# Design review: a minibinder for a Chloroflexota cofactor biosynthesis protein

The target is a dinitrogenase iron-molybdenum cofactor biosynthesis domain-containing protein from Chloroflexota.

Target sequence: MKIVVTADGNDLDAQVSPFFGRCPTYVLVDTDTLEFEAIANPAAAARGGAGVRAAQFVVEQGAGAVLTGNVGPNAYYVLRSANVPIYRTGEGTVRQAVEAYKSGALQAAQQANVQPHAGMGGFGRRSMSGGA

Starting binder sequence: MKKLQLTRLSVFIFRDDEGKPNVLIVKNGKVSSEIITEKELEELLKKLEEMRKKPRSRVLTHPDEGGPGNVLFEEFVYFEEVEQ

This is the structural model for those sequences.
Amino acid sequence: MKIVVTADGNDLDAQVSPFFGRCPTYVLVDTDTLEFEAIANPAAAARGGAGVRAAQFVVEQGAGAVLTGNVGPNAYYVLRSANVPIYRTGEGTVRQAVEAYKSGALQAAQQANVQPHAGMGGFGRRSMSGGA
Amino acid sequence: MKKLQLTRLSVFIFRDDEGKPNVLIVKNGKVSSEIITEKELEELLKKLEEMRKKPRSRVLTHPDEGGPGNVLFEEFVYFEEVEQ
């Protein structure tokens, strides 16, 4: 299966990035063979819709799962809508995150790690835009 | 033969760095996007308002406010007829 890991470098020994939408690199990894491809995040410098754009890009790469330190609400809902599960990593290398995923040690994200506006139920809620 | 299918439709609306409205649609897991005009945005927002009023639809709304990168998110879950 192909997965995406957010990274601060271009190989399996790079550190996992804590940022989904702003990471410099997505490392696309085959979990069976550990073959990988490092792909620059096209949305890294975007001001408008960075989380949405990054999530769209990752879905278009055929990712079956995303491993990342954190994820903002916009990216979270795009990935969820596209049926791409998100697993939160701790600090460590891409390789370590992939091994933790394969062993079932990572927890799936059940929500964005952003605080919603109090009392919000419609358009206008505050969130961490671009932070994913 | 027609069947009823549960459809999940997610709509994400944001402005790009040039200020142009963009819409990203996820329908039953399939992603598409386009840049739209201001008039098309007004029409889309009216259509979304109409969709919120329909019975048996569920709407999840998590709009963003303030700062660059504001995104309106709405999700609709409904039944529609599809060809088999």

All structures and effects on binding described here come from computational prediction, not measurement.

## 1. Asp17→Ser and Glu65→Leu

For this binder, Asp17→Ser with Glu65→Leu is predicted to hinder binding. Asp17, in a loop, rests against target Arg47 and hydrogen-bonds to the backbone of Arg47 and Gly48, while loop residue Glu65 only grazes target His117 and Met120. Neither replacement holds a contact, and the binder shifts. Losing the aspartate's hydrogen bonds is the likelier cause, though the pairing leaves that open. The starting sequence remains the working design.

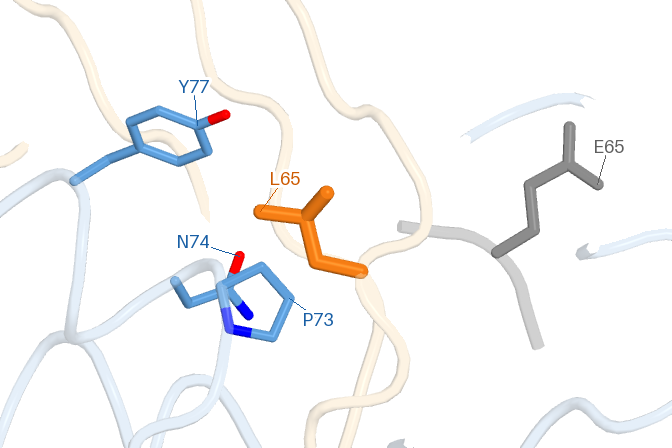
Glu65→Leu near target Pro73, Asn74 and Tyr77, with the old binder overlaid on the new pose, the old side chain gray, the new one orange and target residues blue. Each close-up shows one of several predicted models, with close polar atoms joined by dashes; some don't hold up in repeat predictions, and the text doesn't count them.

## 2. Phe12→Met

Benchmarked against the working design, the Phe12→Met variant ranks far lower for predicted binding. Phe12, on strand 1, lies against target helix residues Val52, Tyr77 and Val78. Methionine keeps both valines but trades Tyr77 for Asn74 as the binder moves. A flexible chain probably fills this hydrophobic patch less well than a broad, rigid ring, and phenylalanine stays.

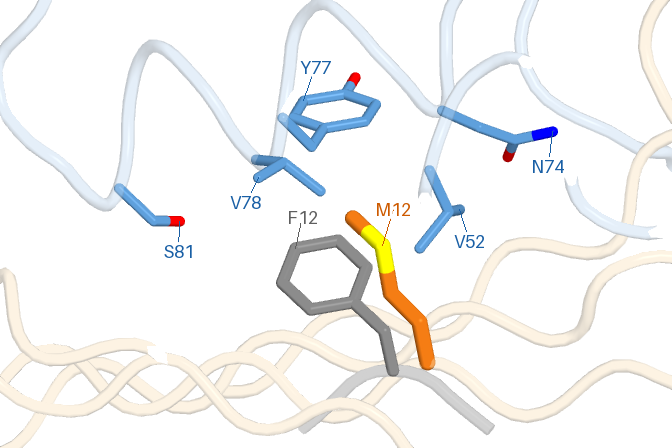
Phe12→Met among target Val52, Asn74, Tyr77, Val78 and Ser81.

## 3. Glu65→Asp

The computed verdict on Glu65→Asp is neutral for binding. In a shifted pose, this loop residue exchanges faint contact with target His117 and Met120 for equally faint contact with Pro73, Asn74 and Tyr77. Neither acid appears to contribute much, and the substitution is not kept.

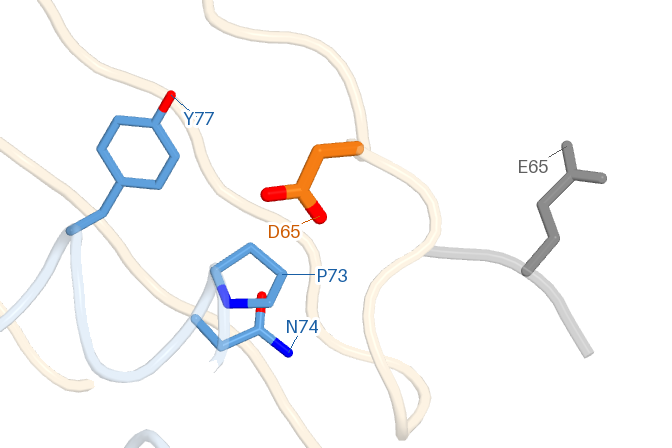
Glu65→Asp near target Pro73, Asn74 and Tyr77, with the old binder overlaid on the new pose.

## 4. Leu72→Ala

The Leu72→Ala variant is expected to bind about as tightly as the working design. Trimming this strand 5 side chain removes its contact with target Phe123, while the backbone of binder Pro63 gains a hydrogen bond to target Asn74. The lost contact may be dispensable, or the new bond may offset it. Leucine stays.

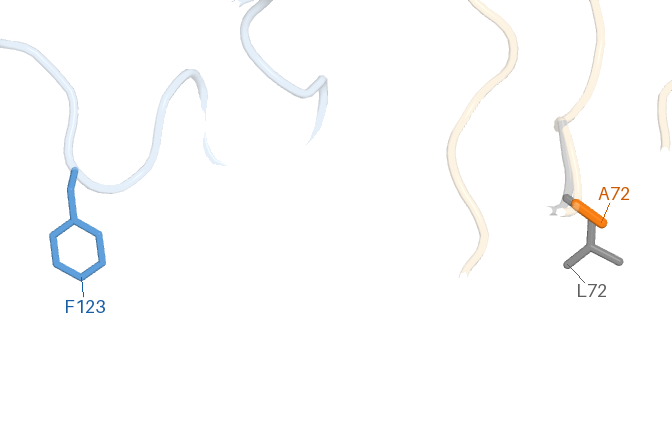
Leu72→Ala beside target Phe123.

## 5. Ser33→Phe and Ser57→Ala

If Ser33→Phe and Ser57→Ala go ahead, the variant is predicted to match the working design. On strand 3, the ring leans on target Gln56 where serine hydrogen-bonds to it, plausibly an even trade. Position 57, on strand 4, has no lasting contact either way, and binder Leu24 gains target Val78. Neither substitution is retained.

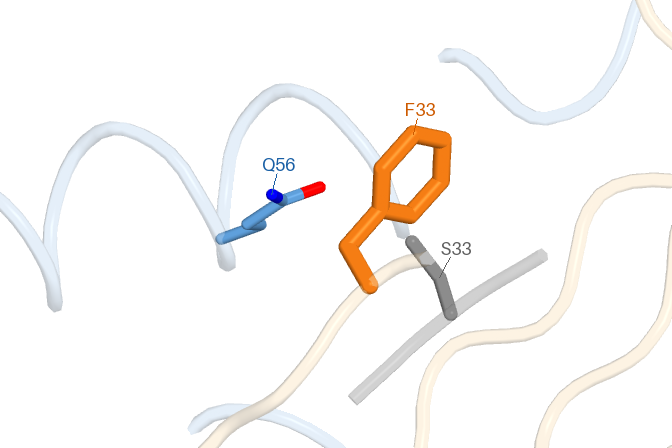
Ser33→Phe beside target Gln56.

## 6. Asp17→Glu and Pro63→Ala

For this binder, Asp17→Glu with Pro63→Ala is modelled as binding-neutral. Glutamate still lies against target Arg47 and bonds to its backbone, giving up the Gly48 hydrogen bond but reaching a salt bridge with Arg53. On strand 4, alanine loses proline's contact with target Gly122 and just brushes Arg126. Either acid at position 17 seems to suit this arginine-rich region, but the pair is not adopted.

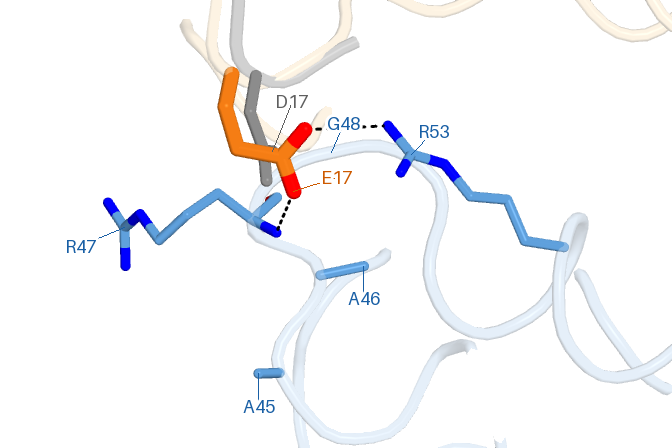
Asp17→Glu with target Ala45, Ala46, Arg47, Gly48 and Arg53.

## 7. Phe73→Leu

Compared with the working design, the Phe73→Leu variant ranks about equally for predicted binding. Both side chains meet target Tyr77 from strand 5, suggesting that a nonaromatic hydrophobe suffices. As the binder resettles, its Pro63 and Asp64 also gain hydrogen bonds to target Asn74 and the Gly49 backbone, respectively. Phenylalanine remains.

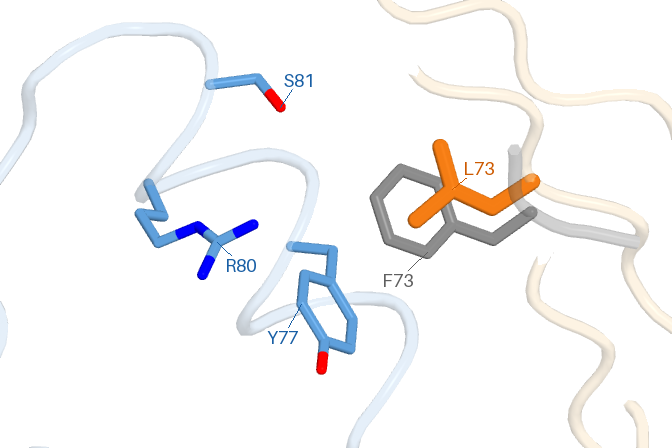
Phe73→Leu with target Tyr77, Arg80 and Ser81.

## 8. Arg15→Glu

The prediction for Arg15→Glu is a neutral effect on binding. Either residue at this strand 1 position only skims target Gly48 and Gly49, which may be why reversing the charge matters so little. The working design is unchanged.

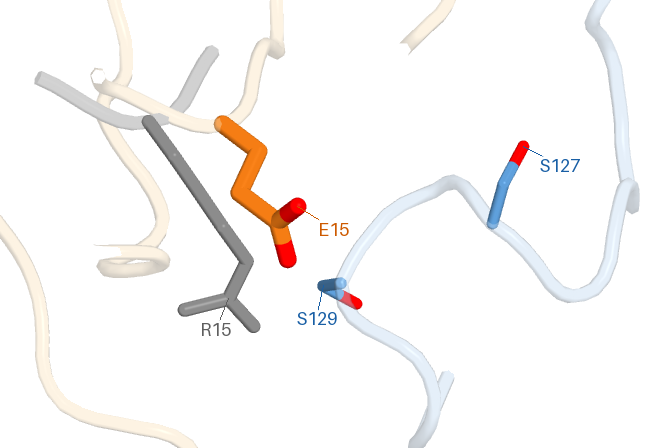
Arg15→Glu with target Ser127 and Ser129.

## 9. Glu75→Tyr

The Glu75→Tyr variant is predicted to bind less tightly than the working design. Glu75, on strand 5, forms a salt bridge with target Arg80, whereas the uncharged tyrosine finds no stable partner. Losing the charge pair probably costs more than is gained when binder Arg8 also leaves the like-charged Arg80. Glutamate stays.

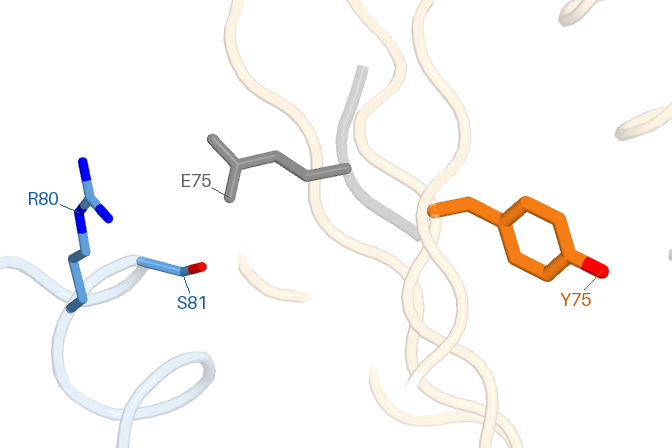
Glu75→Tyr near target Arg80 and Ser81.

## 10. Arg15→Phe and Phe73→Leu

Making both Arg15→Phe and Phe73→Leu is expected to leave binding about level with the working design. The ring at position 15 stays at the fringe of target Gly48 and Gly49, apparently with little to bury against, and Leu73 again meets target Tyr77. Contacts gained elsewhere, including binder Leu24 with target Val78, bring no evident advantage, and the pair is dropped.

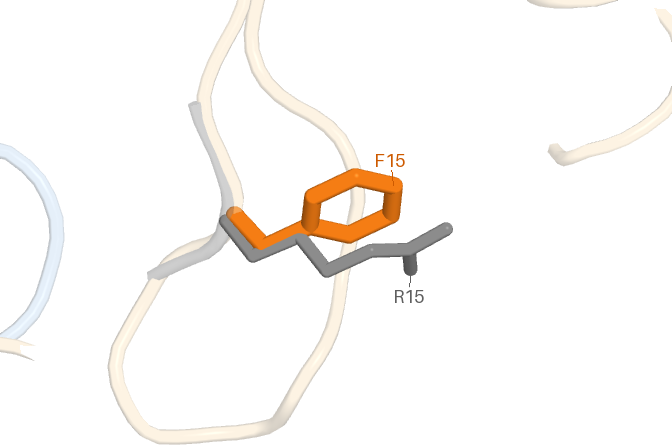
Arg15→Phe, with no target residue near enough to draw.

## 11. Glu75→Ala

For this binder, Glu75→Ala is predicted to hinder binding severely. Alanine cannot form the salt bridge to target Arg80, which, as with tyrosine, suggests that the acid helps seat this design. The variant cannot be placed reliably on the target, so contacts cannot explain the larger loss. It is discarded.

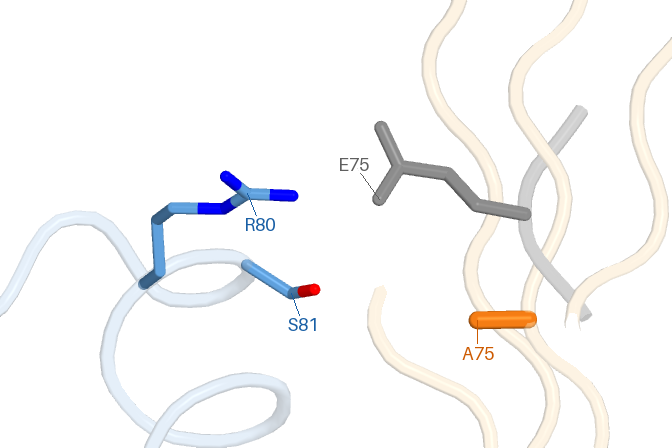
Glu75→Ala with target Arg80 and Ser81.

## 12. Val31→Leu

Benchmarked against the working design, the Val31→Leu variant ranks higher for predicted binding. Both residues reach from strand 3 to target Gln56 and Val59, but the binder shifts and its Leu24 gains target Val78. The longer side chain may fit the helix better, since the Val78 contact also appears in neutral variants and is unlikely to be the whole reason. Leu31 enters the working design.

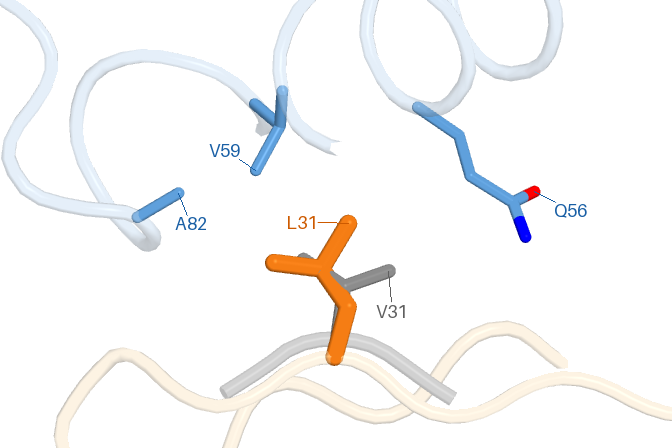
Val31→Leu with target Gln56, Val59 and Ala82.

## 13. His62→Arg

The computed verdict on His62→Arg, made in the new working design, is neutral for binding. Histidine on strand 4 lies against target Pro73, Asn74 and Tyr77, while arginine holds no persistent contact. The contacts do not explain why this loss is tolerated. Histidine stays.

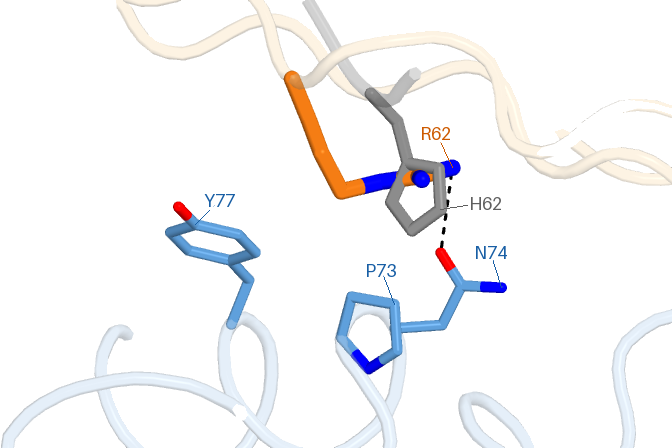
His62→Arg near target Pro73, Asn74 and Tyr77, with the old binder overlaid on the new pose.

## 14. Leu24→Pro and Leu60→Ile

The variant with Leu24→Pro and Leu60→Ile is expected to bind less tightly than the working design. Leu24, on strand 2, nestles against target Val52, Gln56 and Val78. Proline only grazes the first two, and binder Phe12 loses Val52. Position 60, on strand 4, has no regular contact with either side chain. Proline is the likelier cause, as it reduces packing and lacks the backbone NH used in strand pairing, but it is not tested alone. Both are dropped.

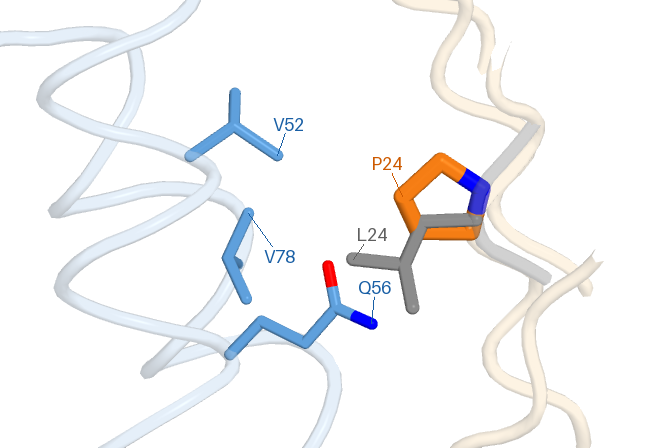
Leu24→Pro with target Val52, Gln56 and Val78.

## 15. Ser33→Phe and Leu60→Gly

If Ser33→Phe and Leu60→Gly go ahead, predicted binding roughly matches that of the working design. Phe33 again replaces a hydrogen bond to target Gln56 with packing, and neither residue at position 60 engages the target steadily. Gln56 seems to accept either kind of partner. The pair is not carried forward.

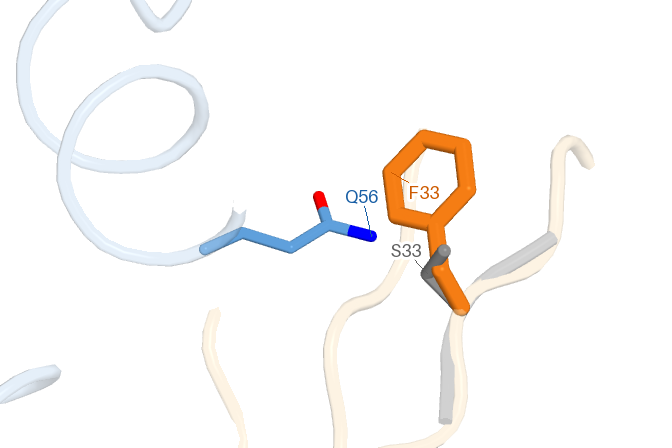
Ser33→Phe next to target Gln56.

## 16. Pro55→Tyr and Glu74→Phe

For this binder, Pro55→Tyr with Glu74→Phe is predicted to help binding. Neither loop position 55 nor strand 5 position 74 holds a target contact before or after. Elsewhere, binder Val26 gains target Ala82 and the binder's Pro63 backbone bonds to target Asn74, while binder Phe12 loses target Val52 and binder Glu75 loses its salt bridge to target Arg80. The benefit may be indirect, but these contacts do not clearly explain it, and neither substitution can be credited alone. Both join the working design.

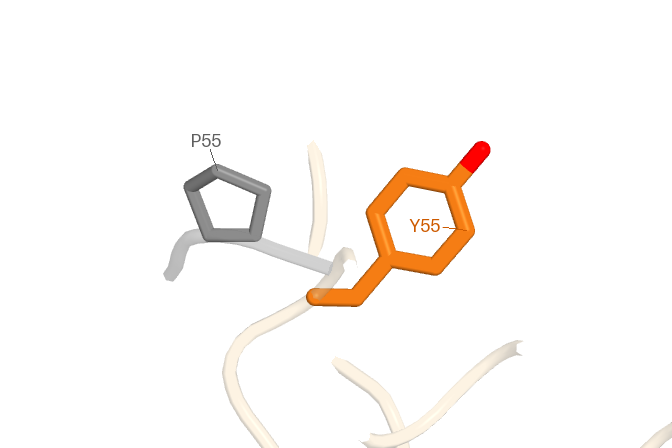
Pro55→Tyr, with the old binder overlaid on the new pose and no target residue near enough to draw.

## 17. Asp16→Gln

Set against the working design, the Asp16→Gln variant ranks about equally for predicted binding. This strand 1 position lightly touches target Gly48 and Arg53, and glutamine also brushes Arg47. Binder Phe14 loses target Gly48, and binder Asp17 loses its packing with target Arg47 and its Gly48 hydrogen bond, suggesting some slack around this loop. Aspartate stays.

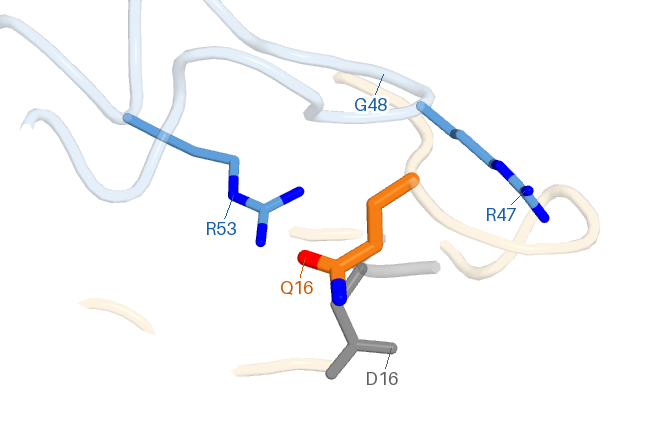
Asp16→Gln with target Arg47, Gly48 and Arg53.

## The final design

The best design is variant 16, carrying Val31→Leu, Pro55→Tyr and Glu74→Phe. It is predicted to bind far better than the start, with a confidently modelled interface.

Final binder sequence: MKKLQLTRLSVFIFRDDEGKPNVLIVKNGKLSSEIITEKELEELLKKLEEMRKKYRSRVLTHPDEGGPGNVLFFEFVYFEEVEQ

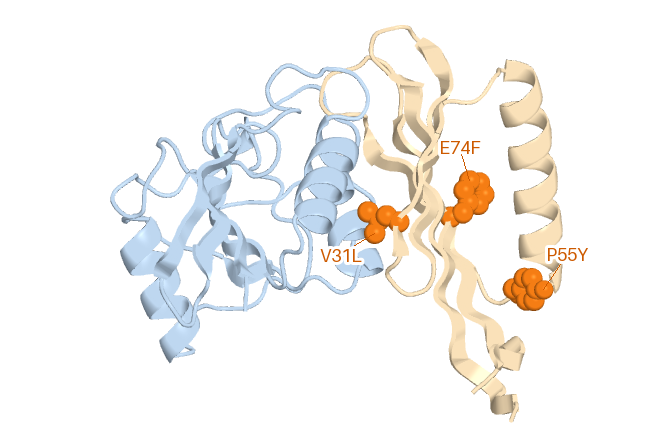
The final complex, with the target pale blue, the binder pale orange and side chains that differ from the start as orange spheres.

## What this target wants from a binder

The predictions favor a hydrophobic sheet face against the target's helices. That means an aromatic ring at binder position 12 against target Tyr77 and Val78, leucine at 24 against Val52, Gln56 and Val78, and leucine over valine at 31 against Gln56 and Val59. Binder Phe14, Val26 and Val71 extend this face, though none is varied. Position 73 accepts phenylalanine or leucine, and 33 appears to accept serine or phenylalanine.

At the edges, the predictions favor acids near the target's arginines. Position 17 seems best served by a carboxylate that bonds to the target's Arg47 backbone, on the evidence of paired substitutions. Glutamate is favored at 75, although its salt bridge to target Arg80 is absent from the final model.

The predictions argue against methionine at 12, alanine or tyrosine at 75 and, less certainly, proline at 24 and serine at 17. They favor keeping binder Tyr55 and Phe74 together, even though neither holds a target contact.